The surface covered by the binder was built from a loop rich in proline and hydrophobic residues, a nearby stretch of helix, and a C-terminal segment ending in tryptophan. It belonged to a bacterial MIP18 family-like domain-containing protein, and the binder, an 89-residue minibinder, met it with two helices.

Target sequence: MDITSANTLVIEAQVIEALRTCFDPEIPVNVYELGLIYGIEVDPSGAVEVRMTLTSPNCPAAGTLPGEVREKVRTIPGVTDARVEVVFDPPWDQSRMSEAAKLELGLW

Starting binder: MSREELIKLVFKEGISMLIAAFGRNPVPEYLRIEKMRIFARLRNRLRAKAREAARLMSEREARRFIRKVARELMREFREAIERLKKAHQ

All structures and binding outcomes here were computed, and none was measured in an experiment.

At the start, binder helix 1 ran from the target's tail (L105, G106, W108) to its loop (E26, I27, P28). Helix 2 covered target F23 and P28 and formed salt bridges to E68 and E104. Each variant was made from the best design so far and compared with it.

Where G23W and R43Y were made together, predicted affinity fell sharply. Binder G23, in helix 1, had only grazed target P25 and E26, while R43, in helix 2, had formed the salt bridge to E104. The variant could not be placed reliably on the target. Crowding by tryptophan or loss of the charge pair could have been responsible.

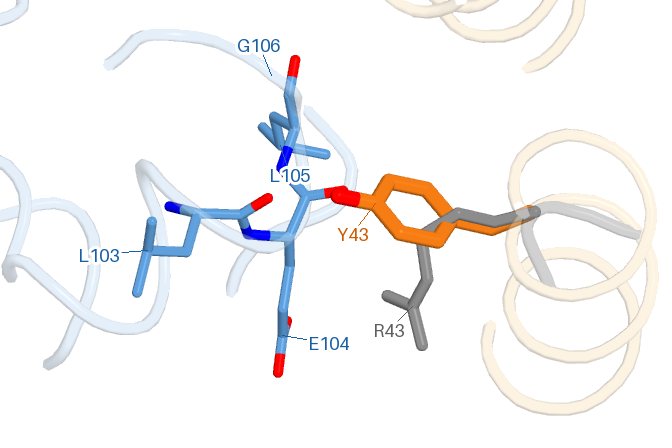
R43Y overlaid on the earlier pose near target L103, E104 and L105, with the old side chain gray, the new one orange and target residues blue. Throughout, dashed lines are the polar contacts of just the one model drawn; the discussion ignores those that don't recur across predictions.

I19R was tried alone, and modelled binding dropped steeply. The helix 1 isoleucine had rested against target P28 and L105, linking loop and tail. No dependable pose emerged with arginine, whose long, charged side chain probably suited these two nonpolar partners poorly.

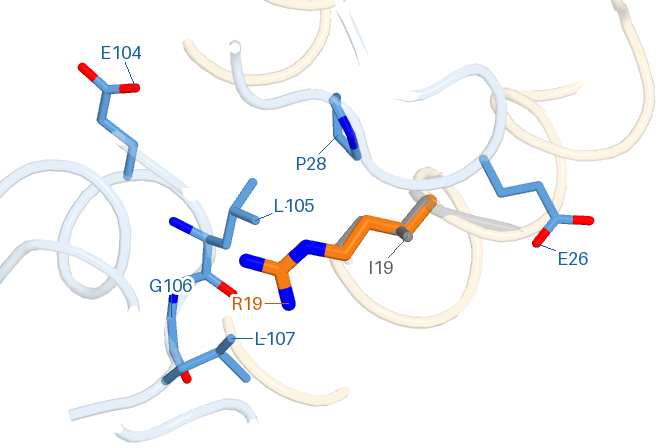
I19R overlaid on the earlier pose among target E26, P28 and L105.

Predicted binding under F11Y, F22Y and R47I was impaired. In helix 1, F11 had lain against target G106 and W108, and F22 against E26, I27 and P28. R47, in helix 2, had brushed target L103 and E104. The new binding mode was uncertain, and the loss could not be assigned to any one swap.

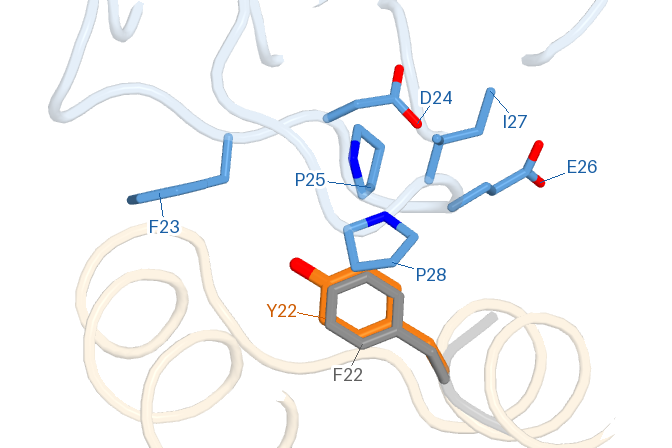
F22Y beside the target loop from F23 to P28.

The K8V, I19V and M36F variant was predicted to bind far less avidly than the starting design. Binder K8 had contacted target W108, I19 had met P28 and L105, and M36, in helix 2, had covered F23 and P28. With no trustworthy pose to inspect, one possible explanation was that the shorter valines no longer reached their partners.

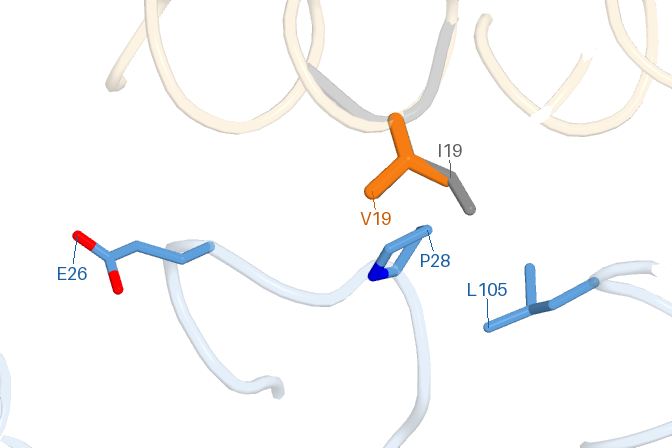
I19V on the earlier pose, with target E26, P28 and L105.

Where F11Y was made alone, computed affinity climbed. The phenylalanine had touched target G106 and W108. Tyrosine kept the W108 contact and added a hydrogen bond to the backbone of E104, presumably through its hydroxyl, which may have helped hold the ring against the tail. Elsewhere, binder K35 gained a hydrogen bond to the backbone of target P25, and binder F39 lost touch with L105. This became the best design so far, and it suggested that F22Y, R47I or both had burdened the earlier combination.

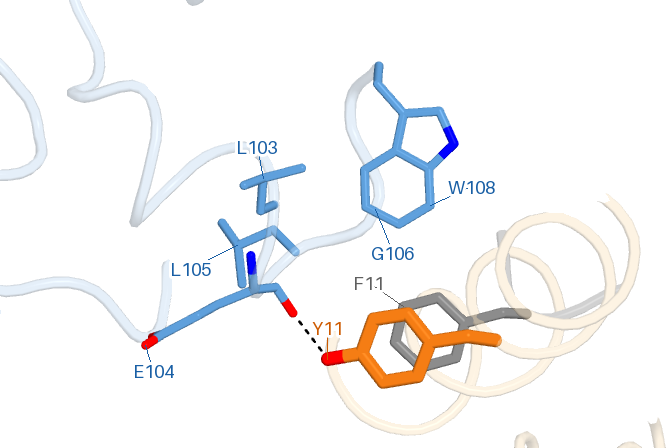
F11Y with target E104, G106 and W108.

R32E, M36H and R43E were tried in helix 2, and modelled binding dropped heavily. Binder R32 had touched target P25, hydrogen-bonded to T64 and paired with E68. M36 had covered F23 and P28, and R43 had paired with E104. The variant had no clear pose. Both charge reversals would have set glutamate against glutamate, and histidine would have brought polarity to a greasy patch.

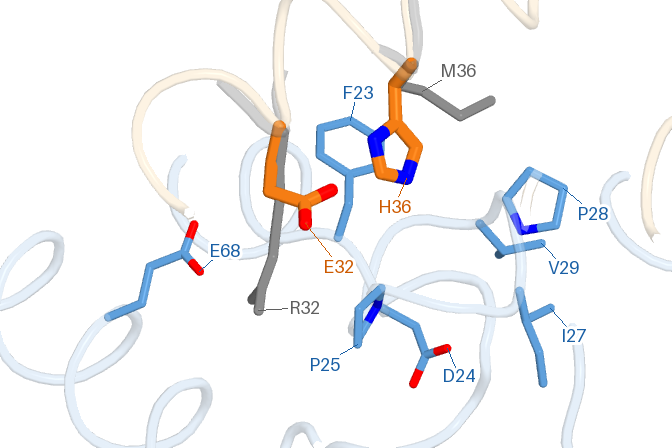
M36H and R32E on the earlier pose, near target F23, P25, P28 and E68.

Predicted binding under Y11K, K12S and R43N was severely impaired. Binder Y11 had engaged target W108 and the E104 backbone, R43 had paired with the E104 side chain, and K12 had only skimmed G106 and W108. No reliable complex was obtained, perhaps because both holds on E104 were changed at once.

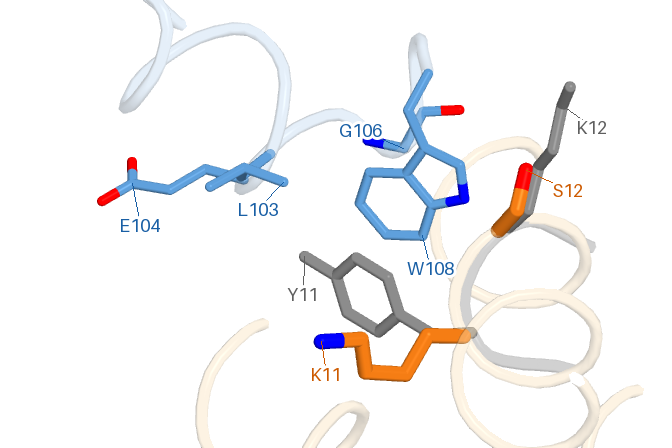
Y11K and K12S on the earlier pose, beside target E104, G106 and W108.

The I15M, I33G and M36V variant was expected to bind less avidly than the best design so far. In helix 1, methionine preserved the contact of I15 with target L105. In helix 2, glycine all but gave up the contact of I33 with target F23, and V36 kept F23 but lost P28. Thinner hydrophobic cover over the loop seemed the likeliest cause.

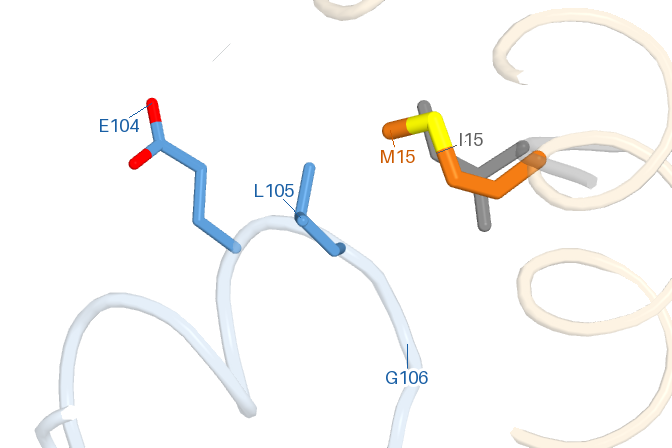
I15M next to target E104, L105 and G106.

Where I7F and E29P were made, predicted affinity rose. I7, in helix 1, had lacked a steady partner, whereas phenylalanine reached target W108. E29, in helix 2, had sat against the like-charged target E68, whereas proline rested on T64. Binder K8 also gained a backbone hydrogen bond to W108, K12 settled against the same tryptophan, and R47 formed a salt bridge with E104. Aromatic packing and relief of repulsion could both have contributed, and the two swaps were carried forward.

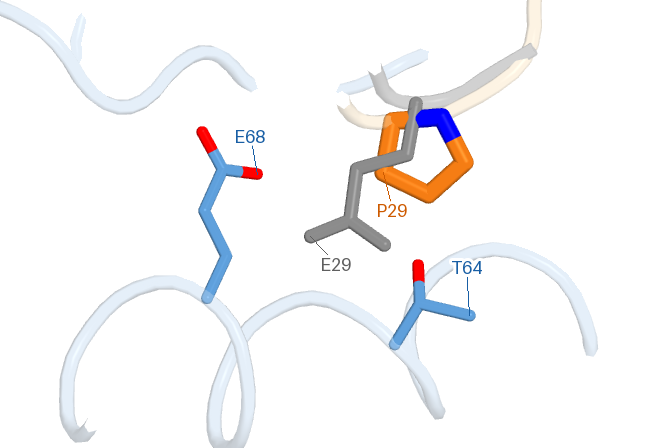
E29P with target T64 and E68.

M36I and R43K were tried, and modelled binding fell a long way. Isoleucine still touched target F23 and P28. Lysine kept the salt bridge to target E104, though without the arginine's packing, and binder K12 lost a hydrogen bond to the backbone of G106. These modest differences did not readily explain so large a loss.

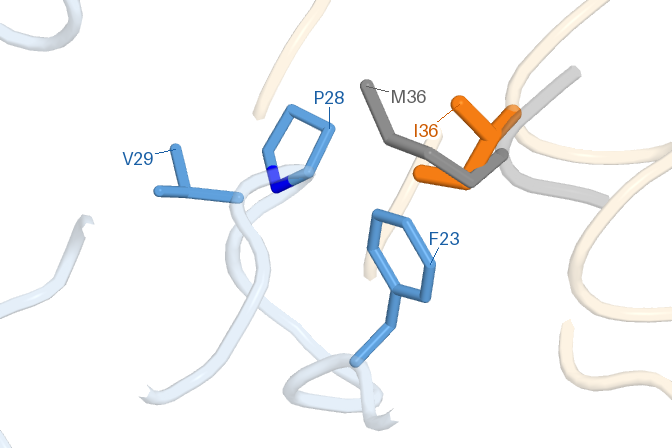
M36I beside target F23, P28 and V29.

Computed binding under I15K, F22Y and R43Q was greatly impaired. Binder I15 had met target L105, F22 had spanned P25 to P28, and R43 had paired with E104. The variant's placement was unresolved. Each swap carried a plausible cost: a charge beside leucine, a hydroxyl on a closely packed ring, and a neutral amide in place of the salt bridge.

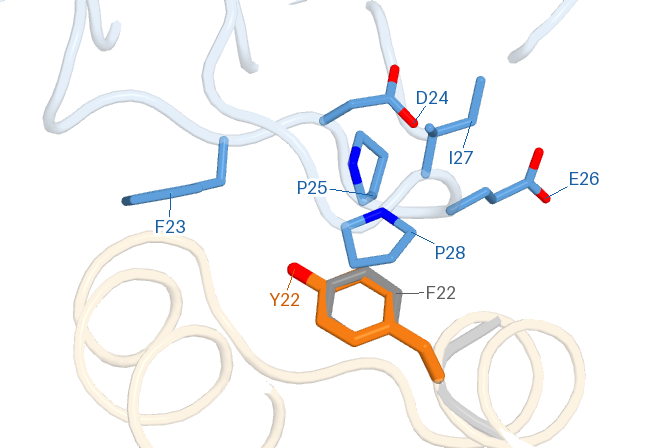
F22Y overlaid on the earlier pose along target F23 to P28.

The M36Y and F39V variant was predicted to bind much less avidly than the best design so far. Both original helix 2 residues had leaned on target P28, and M36 on F23 as well. No convincing pose was found. Valine may have been too short to replace the ring, and it favors helices less, but the two swaps were not separated.

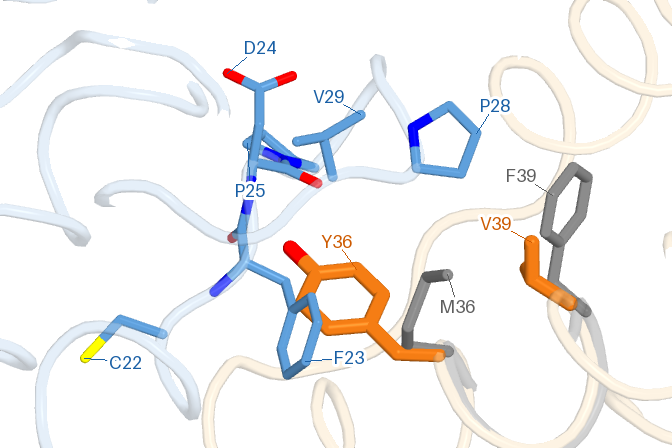
M36Y and F39V on the earlier pose, near target F23, P25 and P28.

Where F7N was made, predicted affinity slid sharply. The binder's ring had rested on target W108, and the asparagine variant could not be positioned with confidence. Lost packing was probably only part of the reason, since earlier designs had managed with an isoleucine that made no steady contact. Asparagine, which is polar and a poor helix former, may also have unsettled helix 1.

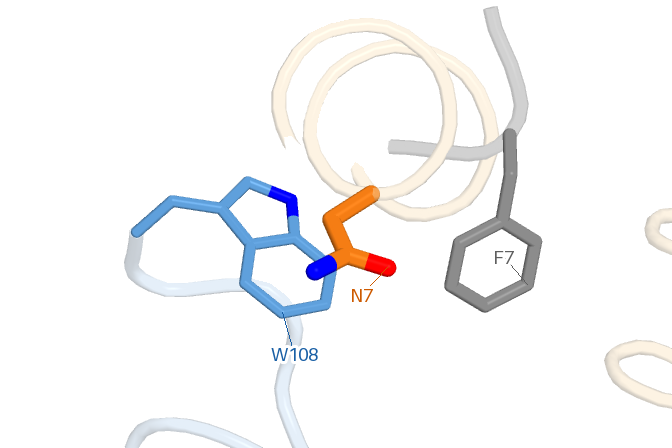
F7N on the earlier pose, next to target W108.

Y30E, M36Y and F39Y were tried in helix 2, and modelled binding rose. Binder position 30 had no steady target contact before or after. Y36 covered target F23 and P28 as methionine had, and Y39 stayed on P28. Binder I15 lost its contact with L105 and R47 its salt bridge with E104, so the contacts did not account for the gain. Aromatic rings often pack well against proline, which may have mattered. All three swaps were kept. With Y36 tolerated here, F39V looked the likelier problem in the earlier pair.

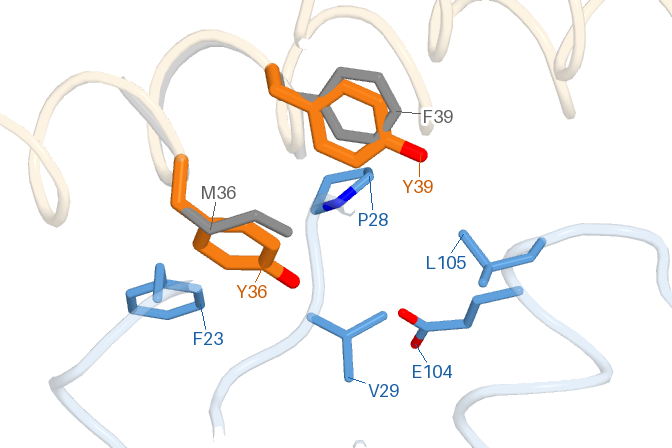
M36Y and F39Y with target F23, P28, E104 and L105.

Predicted binding under Y11V, I19W and P29R was badly impaired. Binder Y11 had hydrogen-bonded to the target's E104 backbone and nestled against G106 and W108. I19 had bridged P28 and L105, and P29 had touched T64. The resulting pose was unreliable. Valine lacked both ring and hydroxyl, and tryptophan may have been too bulky between loop and tail, while the arginine's effect remained unknown.

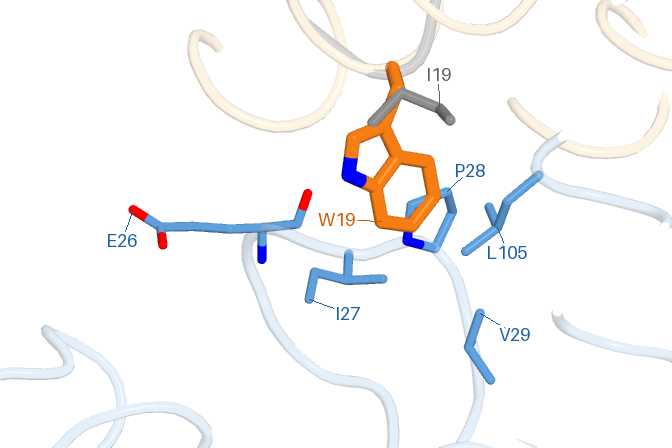
I19W on the earlier pose, among target I27, P28 and L105.

The K35N and R43K variant was expected to bind less avidly than the best design so far. K35, in helix 2, had hydrogen-bonded to the backbone of target P25, but the shorter asparagine made no lasting contact. K43 again kept the salt bridge to target E104 while losing the packing. Binder R47 regained its own bridge to E104, which apparently did not make up the difference.

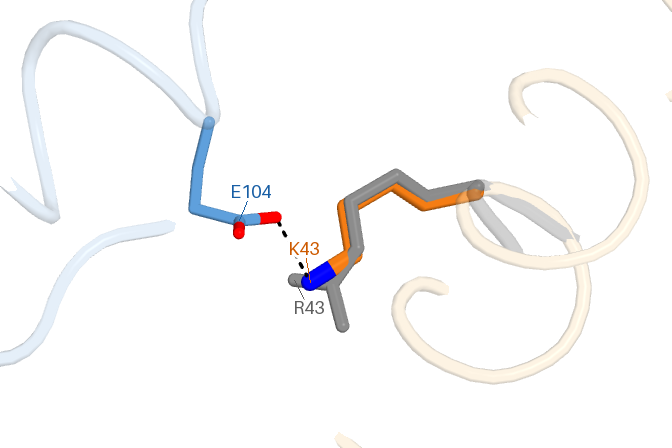
R43K beside target E104.

The best design overall carried I7F, F11Y, E29P, Y30E, M36Y and F39Y. It was predicted to bind far better than the start, with a confidently modelled interface.

Final binder: MSREELFKLVYKEGISMLIAAFGRNPVPPELRIEKYRIYARLRNRLRAKAREAARLMSEREARRFIRKVARELMREFREAIERLKKAHQ

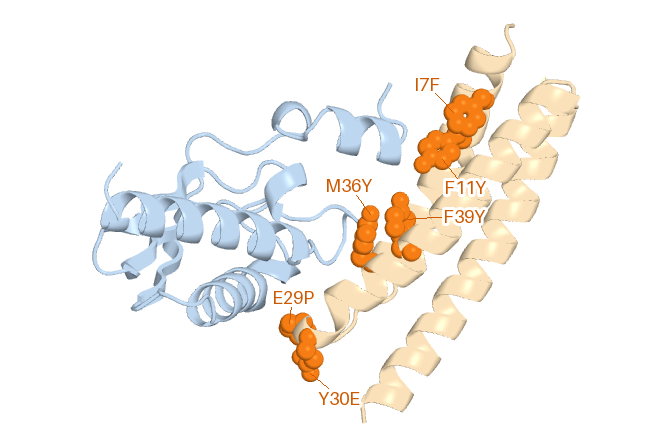
The whole final complex, with the target pale blue, the binder pale orange and side chains that differ from the start as orange spheres.

At the target's tail, the predictions favored aromatic binder residues: F7 against W108, and Y11 combining ring packing with a hydrogen bond to the E104 backbone, supported by K8 and K12. Over the target's loop they favored substantial hydrophobic cover, with binder I19 between P28 and L105, F22 along P25 to P28, I33 on F23, and Y36 and Y39 around P28. The last two arrived together with Y30E, so their individual value stayed open.

Around that core, the favored designs paired binder R32 with target E68 and R43 with E104, reached the P25 backbone with K35, and placed uncharged P29 against T64. Every variant that replaced R43 fared worse, even with lysine, although each also carried other swaps. The clearest things to avoid were arginine at binder position 19 and asparagine at 7. With less certainty, the predictions also argued against acidic residues facing the target's glutamates, tyrosine at 22, and small or beta-branched replacements at 33, 36 and 39.